# Substitutions in a minibinder against a LysM domain-containing protein

The target is a LysM peptidoglycan-binding domain-containing protein: MGKHLVICGHGQGRSGYDPGAVNRQLDITEAGKVREFANLMKQYSGSNIDYVTDQNVYDYQSLASIGKGYDSITELHFNAFNGQARGTEILIYSGYNPDSLDQKLLGVLSKRFTNRGFKKVNWLYNANVAASRGYNYRLVEIAFIDNNSDMAIYEQHKVAMAQEFVHAITGQTQAPAVTPSRPSHLNVGDSVVVQAHATHYQTGQAISKWVKGKTYQILQVKSVNQSNSRYAYLLGGIKSWVLEQDVKATTKGHSERTYTVQKGDTLYGIAKKFNTSASNLSSKNKITNPSLIRIGQVIRLD

The starting design, an 81-residue minibinder: MKKFEDELFKLFKKMLERLRELVKKLKKAKDEEDRNKYENEIEELMYEFRMILRHNGAMLSKERLRYVHRVLDEIIEEFKS

The predicted pose of the binder on its target:
Amino acid sequence: MGKHLVICGHGQGRSGYDPGAVNRQLDITEAGKVREFANLMKQYSGSNIDYVTDQNVYDYQSLASIGKGYDSITELHFNAFNGQARGTEILIYSGYNPDSLDQKLLGVLSKRFTNRGFKKVNWLYNANVAASRGYNYRLVEIAFIDNNSDMAIYEQHKVAMAQEFVHAITGQTQAPAVTPSRPSHLNVGDSVVVQAHATHYQTGQAISKWVKGKTYQILQVKSVNQSNSRYAYLLGGIKSWVLEQDVKATTKGHSERTYTVQKGDTLYGIAKKFNTSASNLSSKNKITNPSLIRIGQVIRLD
Amino acid sequence: MKKFEDELFKLFKKMLERLRELVKKLKKAKDEEDRNKYENEIEELMYEFRMILRHNGAMLSKERLRYVHRVLDEIIEEFKS
Repeated sequence: MGKHLVICGHGQGRSGYDPGAVNRQLDITEAGKVREFANLMKQYSGSNIDYVTDQNVYDYQSLASIGKGYDSITELHFNAFNGQARGTEILIYSGYNPDSLDQKLLGVLSKRFTNRGFKKVNWLYNANVAASRGYNYRLVEIAFIDNNSDMAIYEQHKVAMAQEFVHAITGQTQAPAVTPSRPSHLNVGDSVVVQAHATHYQTGQAISKWVKGKTYQILQVKSVNQSNSRYAYLLGGIKSWVLEQDVKATTKGHSERTYTVQKGDTLYGIAKKFNTSASNLSSKNKITNPSLIRIGQVIRLD
Repeated sequence: MKKFEDELFKLFKKMLERLRELVKKLKKAKDEEDRNKYENEIEELMYEFRMILRHNGAMLSKERLRYVHRVLDEIIEEFKS
């Protein structure tokens, strides 16, 4: 069905080996334990999941290149703080909401660990790289490696959790990405309004308040696999990529296909309102007498 | 990359300032409810700070990282005192 990537955190980098967080009492490292978990997953995933176990992707800054072409990317970590903190959490890019894979993975873990929920973050380097490239990425903090109770739970359940992770990841692809033989997105030249709920561009930069509520023309379309968006649009004027979930087609300008004649309208007035000419409207709508448009008449604007 | 590092450093500085504020409020607190409140807020902020540092600290220049660690150490000593 789909193809998925699992990245193990830490490990061998350009500047040496990074063990990640440690638990001295149990003589374990985060790098070791995430690779153990990935190896357990390998026993059940077949060729549907590729694994990065041999490099510290953060240190090599390789996510942009190795993450291309996957339906989902999951980075595995263990957490650490003060020896007392416990539980599981999933980090996602601040511009996104959790998707169905995020929910399934948290569900697997929260059956066993205290549920710390999702954290939307703008400071996680790999999440920002993934967002800028349109990759479907999350980072999983499985449990606290410096909490012995969490690690006892992990050791007891790791095989079952690995199987359930594989099922959550590979079962995610039972419906193909909505990529019809014809695009079901807005087109180059269409007009959109950036919505008030928008917070960040596709790349992760904050959207200033002055950008919202204004109309822009789409200059380019690209496929993405982010949160609730299959596409991002490059908007003229601001020259920035905005997710499809954050724009709405407008009846103003290019995407205005029809207008219904109101009381008091003239074809000339309608033409001015929609930045076109009465002669263009006349010819497009086969109006031989512009004075005779009627209330309720539908005018093609394009 | 440089813009990400700059924003990250600004974030750390802002968090360090907030942390110092909370430690001062804790030391001035007179009742147990306020002391517990500030202790919990300090712990939550410390967790977030260490999580950010653990995941992204290598993005800071050595000079900036040393500054962050030094100020954090000063605040921790003040908290324990």

The target site offers aromatic side chains on loops (Phe81, Trp123) and helices (Tyr58, Tyr125), alongside the polar Asn79 and the acidic Glu30, Glu89 and Glu141. The binder meets it mainly through helix 2, with help from helix 1.

Every structure and binding outcome here comes from prediction rather than measurement. Each variant is built on the baseline, the best design so far. Residues belong to the binder unless marked as the target's.

## Lys3Glu and Ile52Arg

This variant has glutamate in place of Lys3, off the interface in helix 1, and arginine in place of Ile52, which rests against target Trp123 from helix 2. The prediction classes it as affinity-reducing, so the baseline stays. Arg52 still reaches that tryptophan. A charge may suit the ring's surroundings less than a compact hydrocarbon does, though either substitution could be responsible.

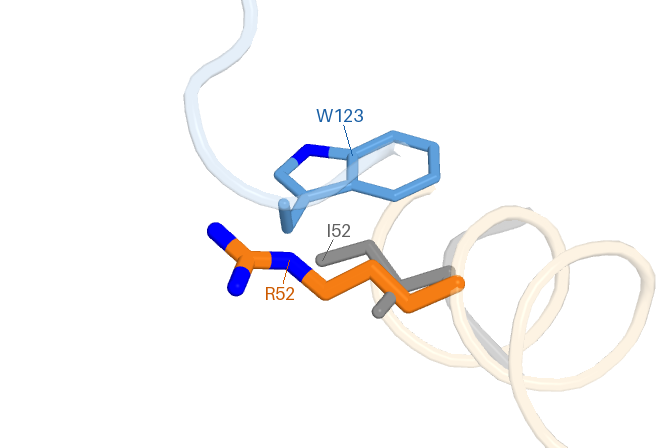
Arginine (orange) in place of Ile52 (gray), with target Trp123 (blue). The close-ups each come from a single predicted structure, whose polar contacts are dashed; the text follows the consensus of the predictions, so the two can differ.

## Phe4Tyr and Glu43Ile

Phe4 in helix 1 touches target Tyr125, while Glu43 in helix 2 touches target Phe81 and hydrogen-bonds to target Asn82. Introduce tyrosine in place of Phe4 and isoleucine in place of Glu43, and you get no real shift in predicted binding. Tyr4 adds a hydrogen bond to the backbone of target Trp123, and Ile43 keeps only the ring contact. The effects may be small or may cancel.

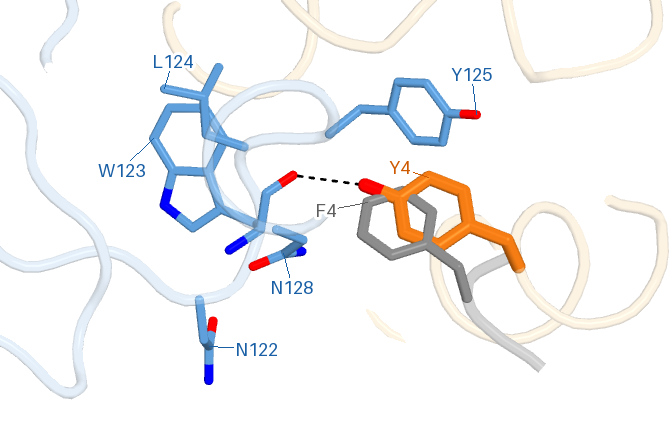
Tyrosine in place of Phe4, with target Trp123 and Tyr125.

## Lys3Arg

Arginine goes in place of Lys3, which has no lasting partner on the target. Relative to the baseline, the modelled interaction is neither stronger nor weaker. Arg3 keeps the positive charge and also stays off the interface.

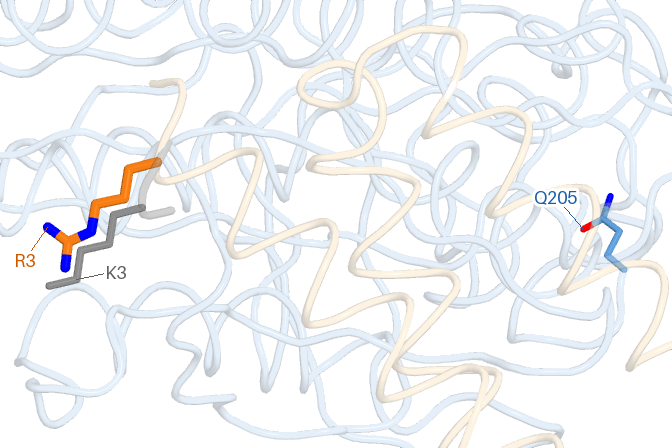
Arginine in place of Lys3, with target Gln205.

## Phe4Asn and Met51Ser

Here asparagine stands in place of Phe4, a neighbor of target Tyr125, and serine in place of Met51, which meets target Leu91 and Trp123 from helix 2. There is reason to expect about the same binding. Asn4 only grazes the tyrosine and Ser51 keeps just the tryptophan, suggesting that neither original side chain is essential.

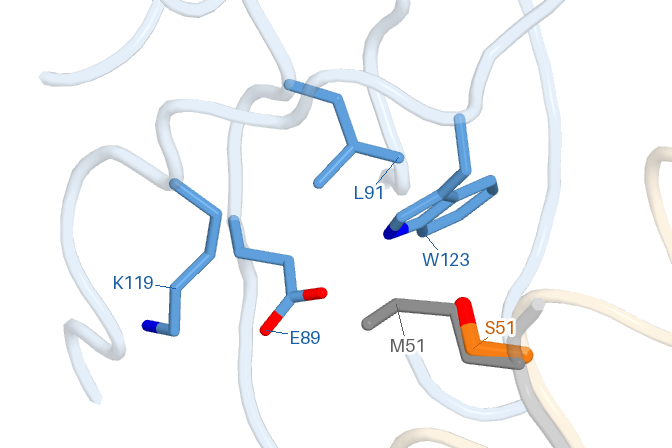
Serine in place of Met51, with target Leu91 and Trp123.

## Asn56Ala

Asn56 in helix 2 touches target Trp123, hydrogen-bonds to the backbone of target Trp123 and Tyr125, and bonds through its own backbone to target Tyr58. The thing to know about alanine in place of Asn56 is that it strengthens the predicted interaction. This variant becomes the baseline.

Ala56 merely brushes target Tyr58 and Trp123, but the His55 backbone now hydrogen-bonds to that tyrosine, and Tyr47 settles against target Asn79. The smaller, helix-friendly residue may let its neighbors seat better. Hydrogen bonds do not always repay the cost of taking a polar group out of water.

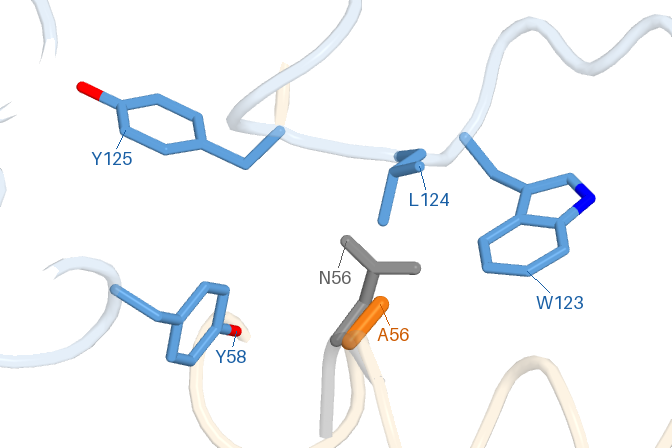
Alanine in place of Asn56, with target Tyr58, Trp123 and Tyr125.

## Glu43Tyr and Met51Gln

Tyrosine goes in place of Glu43, which contacts target Phe81 and Asn82, and glutamine in place of Met51, which contacts target Leu91 and Trp123. The computed classification is affinity-neutral.

Both positions keep only their aromatic partner from before, and Gln51 adds a hydrogen bond to target Asn79. Arg54 gains a salt bridge to target Glu30, while Tyr47 loses its close fit against target Asn79, so gains and losses may balance.

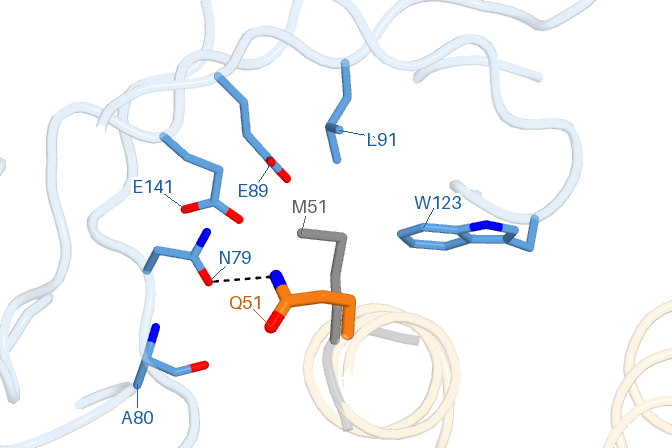
Glutamine in place of Met51, with target Asn79, Leu91 and Trp123.

## Glu43Ser and Ile52Arg

Glu43 engages target Phe81 and Asn82, and Ile52 lies against target Trp123. Put serine in place of Glu43 and arginine in place of Ile52, and predicted binding declines.

Ser43 loses the hydrogen bond and scarcely reaches the phenylalanine. Arg52 still touches the tryptophan, but Leu11 no longer does. Both variants carrying Arg52 fare worse, which makes it the likely cause, although it is never tested alone.

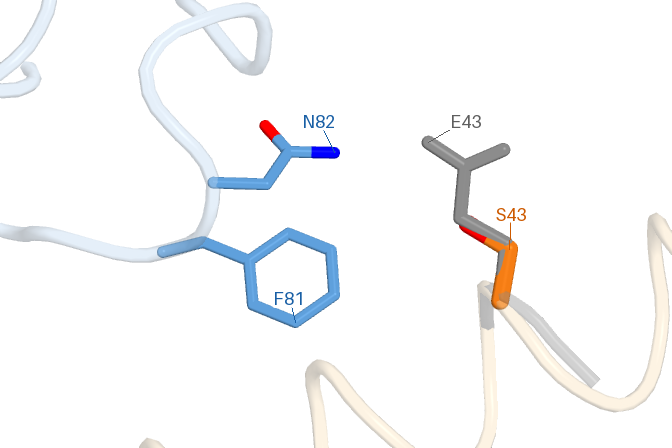
Serine in place of Glu43, with target Phe81 and Asn82.

## Glu41Asp

Aspartate in place of Glu41 shortens a helix 2 side chain that makes no persistent contact with the target. Compared with the baseline, the predicted interaction is about as strong. Asp41 keeps the charge and likewise finds no partner.

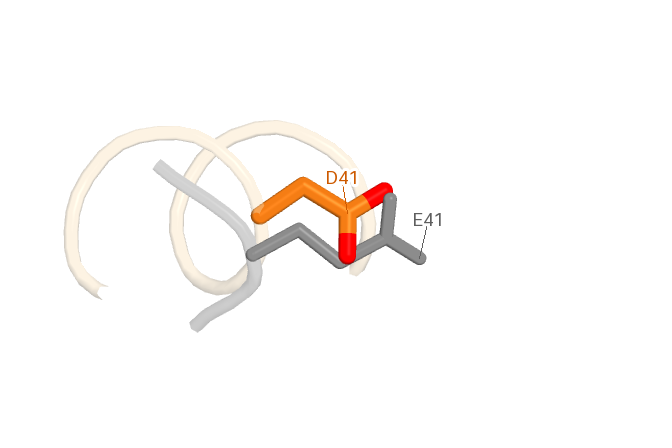
Aspartate in place of Glu41, with no target residue near enough to draw.

## Leu8Ile and Met51Leu

This variant has isoleucine in place of Leu8, which skims target Trp123 from helix 1, and leucine in place of Met51, which touches target Leu91 and Trp123. There is reason to expect stronger binding, and both substitutions join Ala56 in the baseline.

Ile8 now sits firmly against the tryptophan, Leu51 meets target Lys119 and Trp123, and Arg54 fits more closely against target Asn79. The branched side chains plausibly enclose the ring better, but neither can take the credit alone.

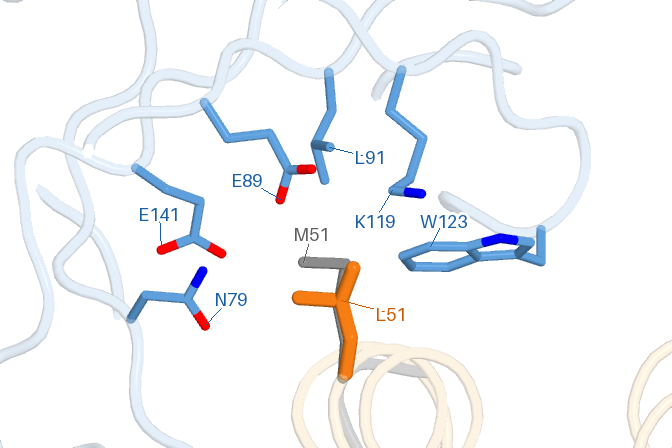
Leucine in place of Met51, with target Leu91, Lys119 and Trp123.

## Leu11Arg and Arg54Tyr

Arginine goes in place of Leu11, a helix 1 contact of target Trp123, and tyrosine in place of Arg54. From helix 2, Arg54 forms a salt bridge with target Glu141, hydrogen-bonds to target Asn79 and touches target Ala80. The thing to know about this pair is that it greatly weakens the modelled interaction, and it is dropped.

Arg11 keeps the tryptophan and hydrogen-bonds to target Asn122. Tyr54 contacts target His10, Gly20, Ala21 and Glu30 instead, with new hydrogen bonds. Losing a positive charge among acidic residues is probably costly, and adding one beside the tryptophan may also hurt.

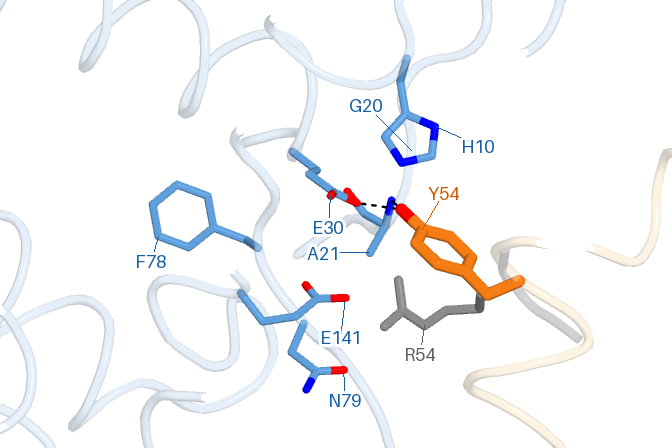
Tyrosine in place of Arg54, with target His10, Glu30, Asn79 and Glu141.

## Phe4Tyr and Arg18Asp

Tyrosine stands in place of Phe4, now touching target Trp123 and Tyr125, and aspartate in place of Arg18, off the interface in helix 1. The variant is classed as affinity-neutral in prediction. Asp18 stays clear, while Tyr4 adds hydrogen bonds to the backbone of both aromatic partners, perhaps only replacing bonds to water.

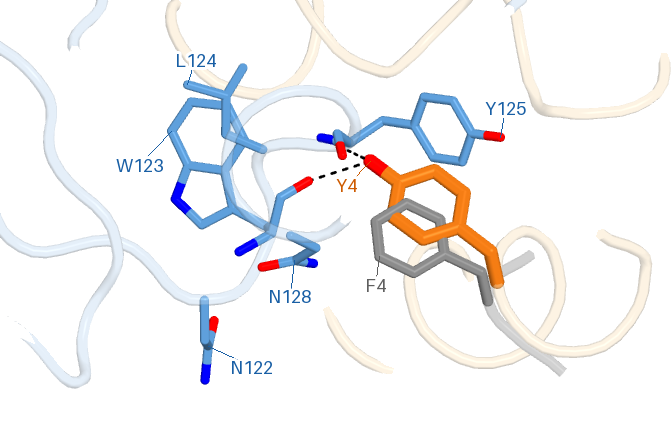
Tyrosine in place of Phe4, with target Trp123, Leu124 and Tyr125.

## Met59Leu

Met59 in helix 2 lies against target Tyr58 and Tyr125. Introduce leucine in place of Met59 and computed binding hardly shifts. Leu59 retains only target Tyr58, so reaching the other ring from here seems dispensable.

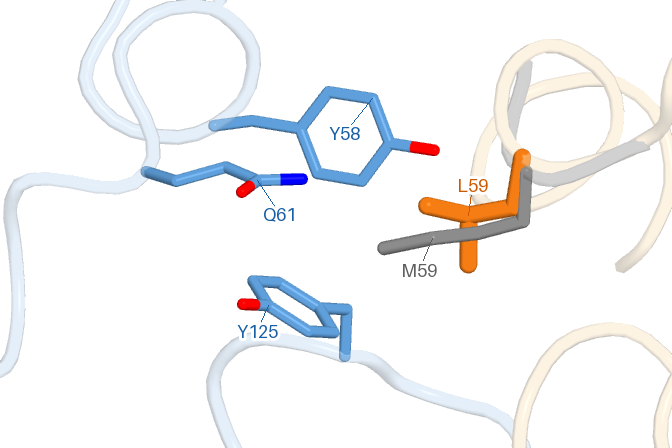
Leucine in place of Met59, with the old binder overlaid on the new pose beside target Tyr58, Gln61 and Tyr125.

## Ile52Val

Valine in place of Ile52 trims a side chain touching target Trp123. Relative to the baseline, the expected interaction is neither stronger nor weaker. Val52 keeps the contact, suggesting that nonpolar character matters more here than exact size.

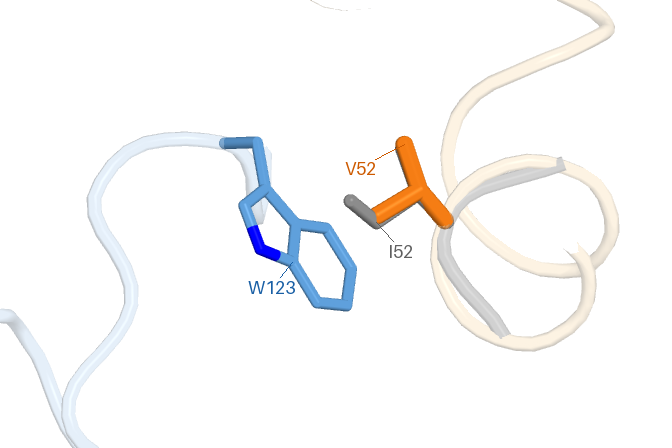
Valine in place of Ile52, with target Trp123.

## Phe4Tyr and Glu44Asp

Tyrosine goes in place of Phe4, beside target Trp123 and Tyr125, and aspartate in place of Glu44, a helix 2 residue outside the interface. There is reason to expect little change in binding. Asp44 has no steady partner, and Tyr4 again bonds to the target backbone without evident benefit.

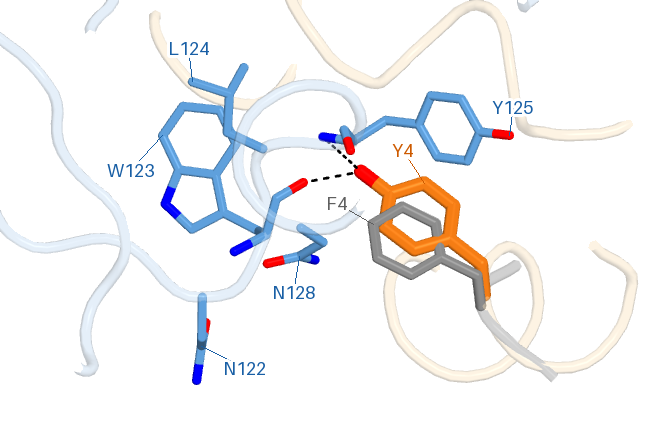
Tyrosine in place of Phe4, with target Asn122, Trp123 and Tyr125.

## Met46Leu and Ala58Lys

In helix 2, leucine stands in place of Met46, which touches target Phe81, and lysine in place of Ala58, which just reaches target Tyr58. The thing to know is that the pair leaves the predicted interaction much as it is. Leu46 keeps the ring contact, and Lys58 forms a salt bridge with target Asp18, possibly too exposed to water to add much.

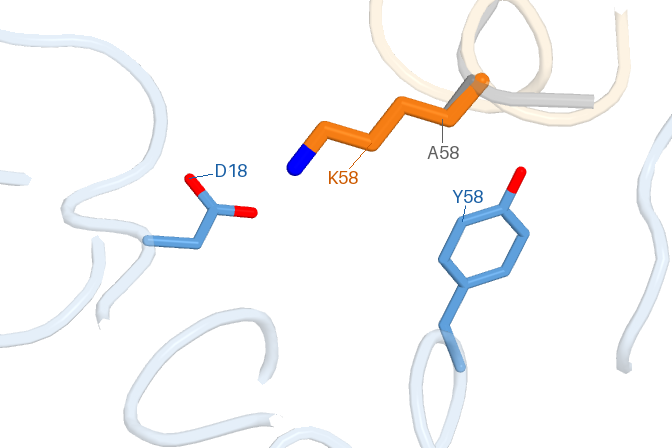
Lysine in place of Ala58, with target Asp18 and Tyr58.

## Ala58Lys

Lysine in place of Ala58, at the fringe of target Tyr58, now comes alone. Its predicted class is affinity-neutral. This time Lys58 lies against the tyrosine without the salt bridge, which suggests that the bridge is loosely held.

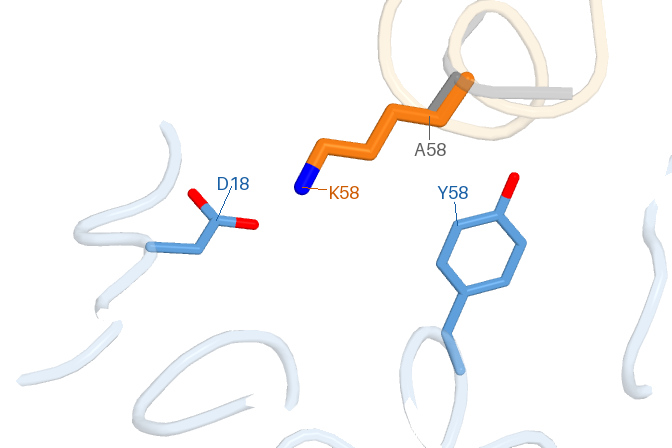
Lysine in place of Ala58, shown with target Tyr58 and Asp18.

## Lys37Met

Lys37 in helix 2 has no stable contact with the target. Put methionine in place of Lys37 and you get no appreciable shift in modelled binding, probably because Met37 also lies outside the interface.

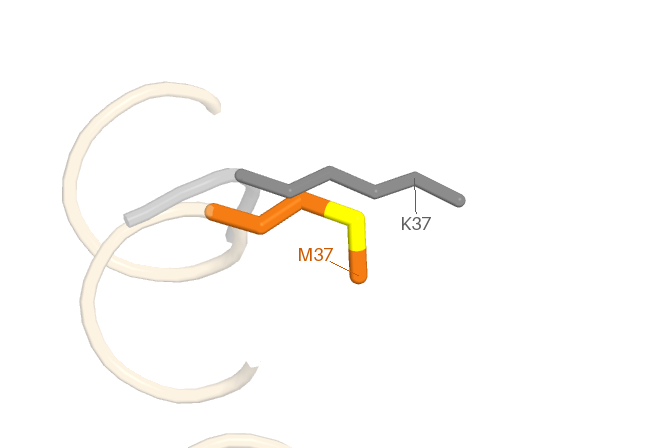
Methionine in place of Lys37, with no target residue near enough to draw.

## The resulting design

The best design overall has isoleucine in place of Leu8, leucine in place of Met51 and alanine in place of Asn56. It is predicted to bind better than the start, and its interface is modelled with confidence.

Its sequence: MKKFEDEIFKLFKKMLERLRELVKKLKKAKDEEDRNKYENEIEELMYEFRLILRHAGAMLSKERLRYVHRVLDEIIEEFKS

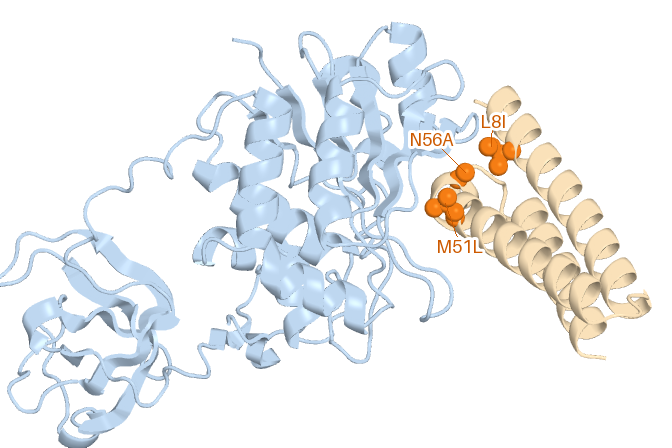
The whole final complex, with the target pale blue, the binder pale orange and the substituted side chains as orange spheres.

## What this target wants from a binder

The predictions favor nonpolar side chains around target Trp123: Ile8 together with Leu51, supported by Leu11 and by isoleucine or valine at 52. At 56, they prefer a small alanine to a hydrogen-bonding asparagine.

They also favor keeping the polar center, where Arg54 pairs with target Glu141 and bonds to target Asn79. Tyr47 hydrogen-bonds to target Asn79 and Glu89, and His55 to target Glu141 and Tyr58, though their importance is inferred from contacts alone. Glu43, Met46 and Arg50 cover target Phe81, while Met1, Phe4 and Met59 cover target Tyr125.

Positions 4, 46, 58 and 59 tolerate the alternatives tried, and neither extra polar contacts at the rim nor changes outside the interface bring a predicted gain. The substitutions to avoid, each seen only in a pair, are arginine at 11 or 52, beside the target's tryptophan, and tyrosine in place of Arg54.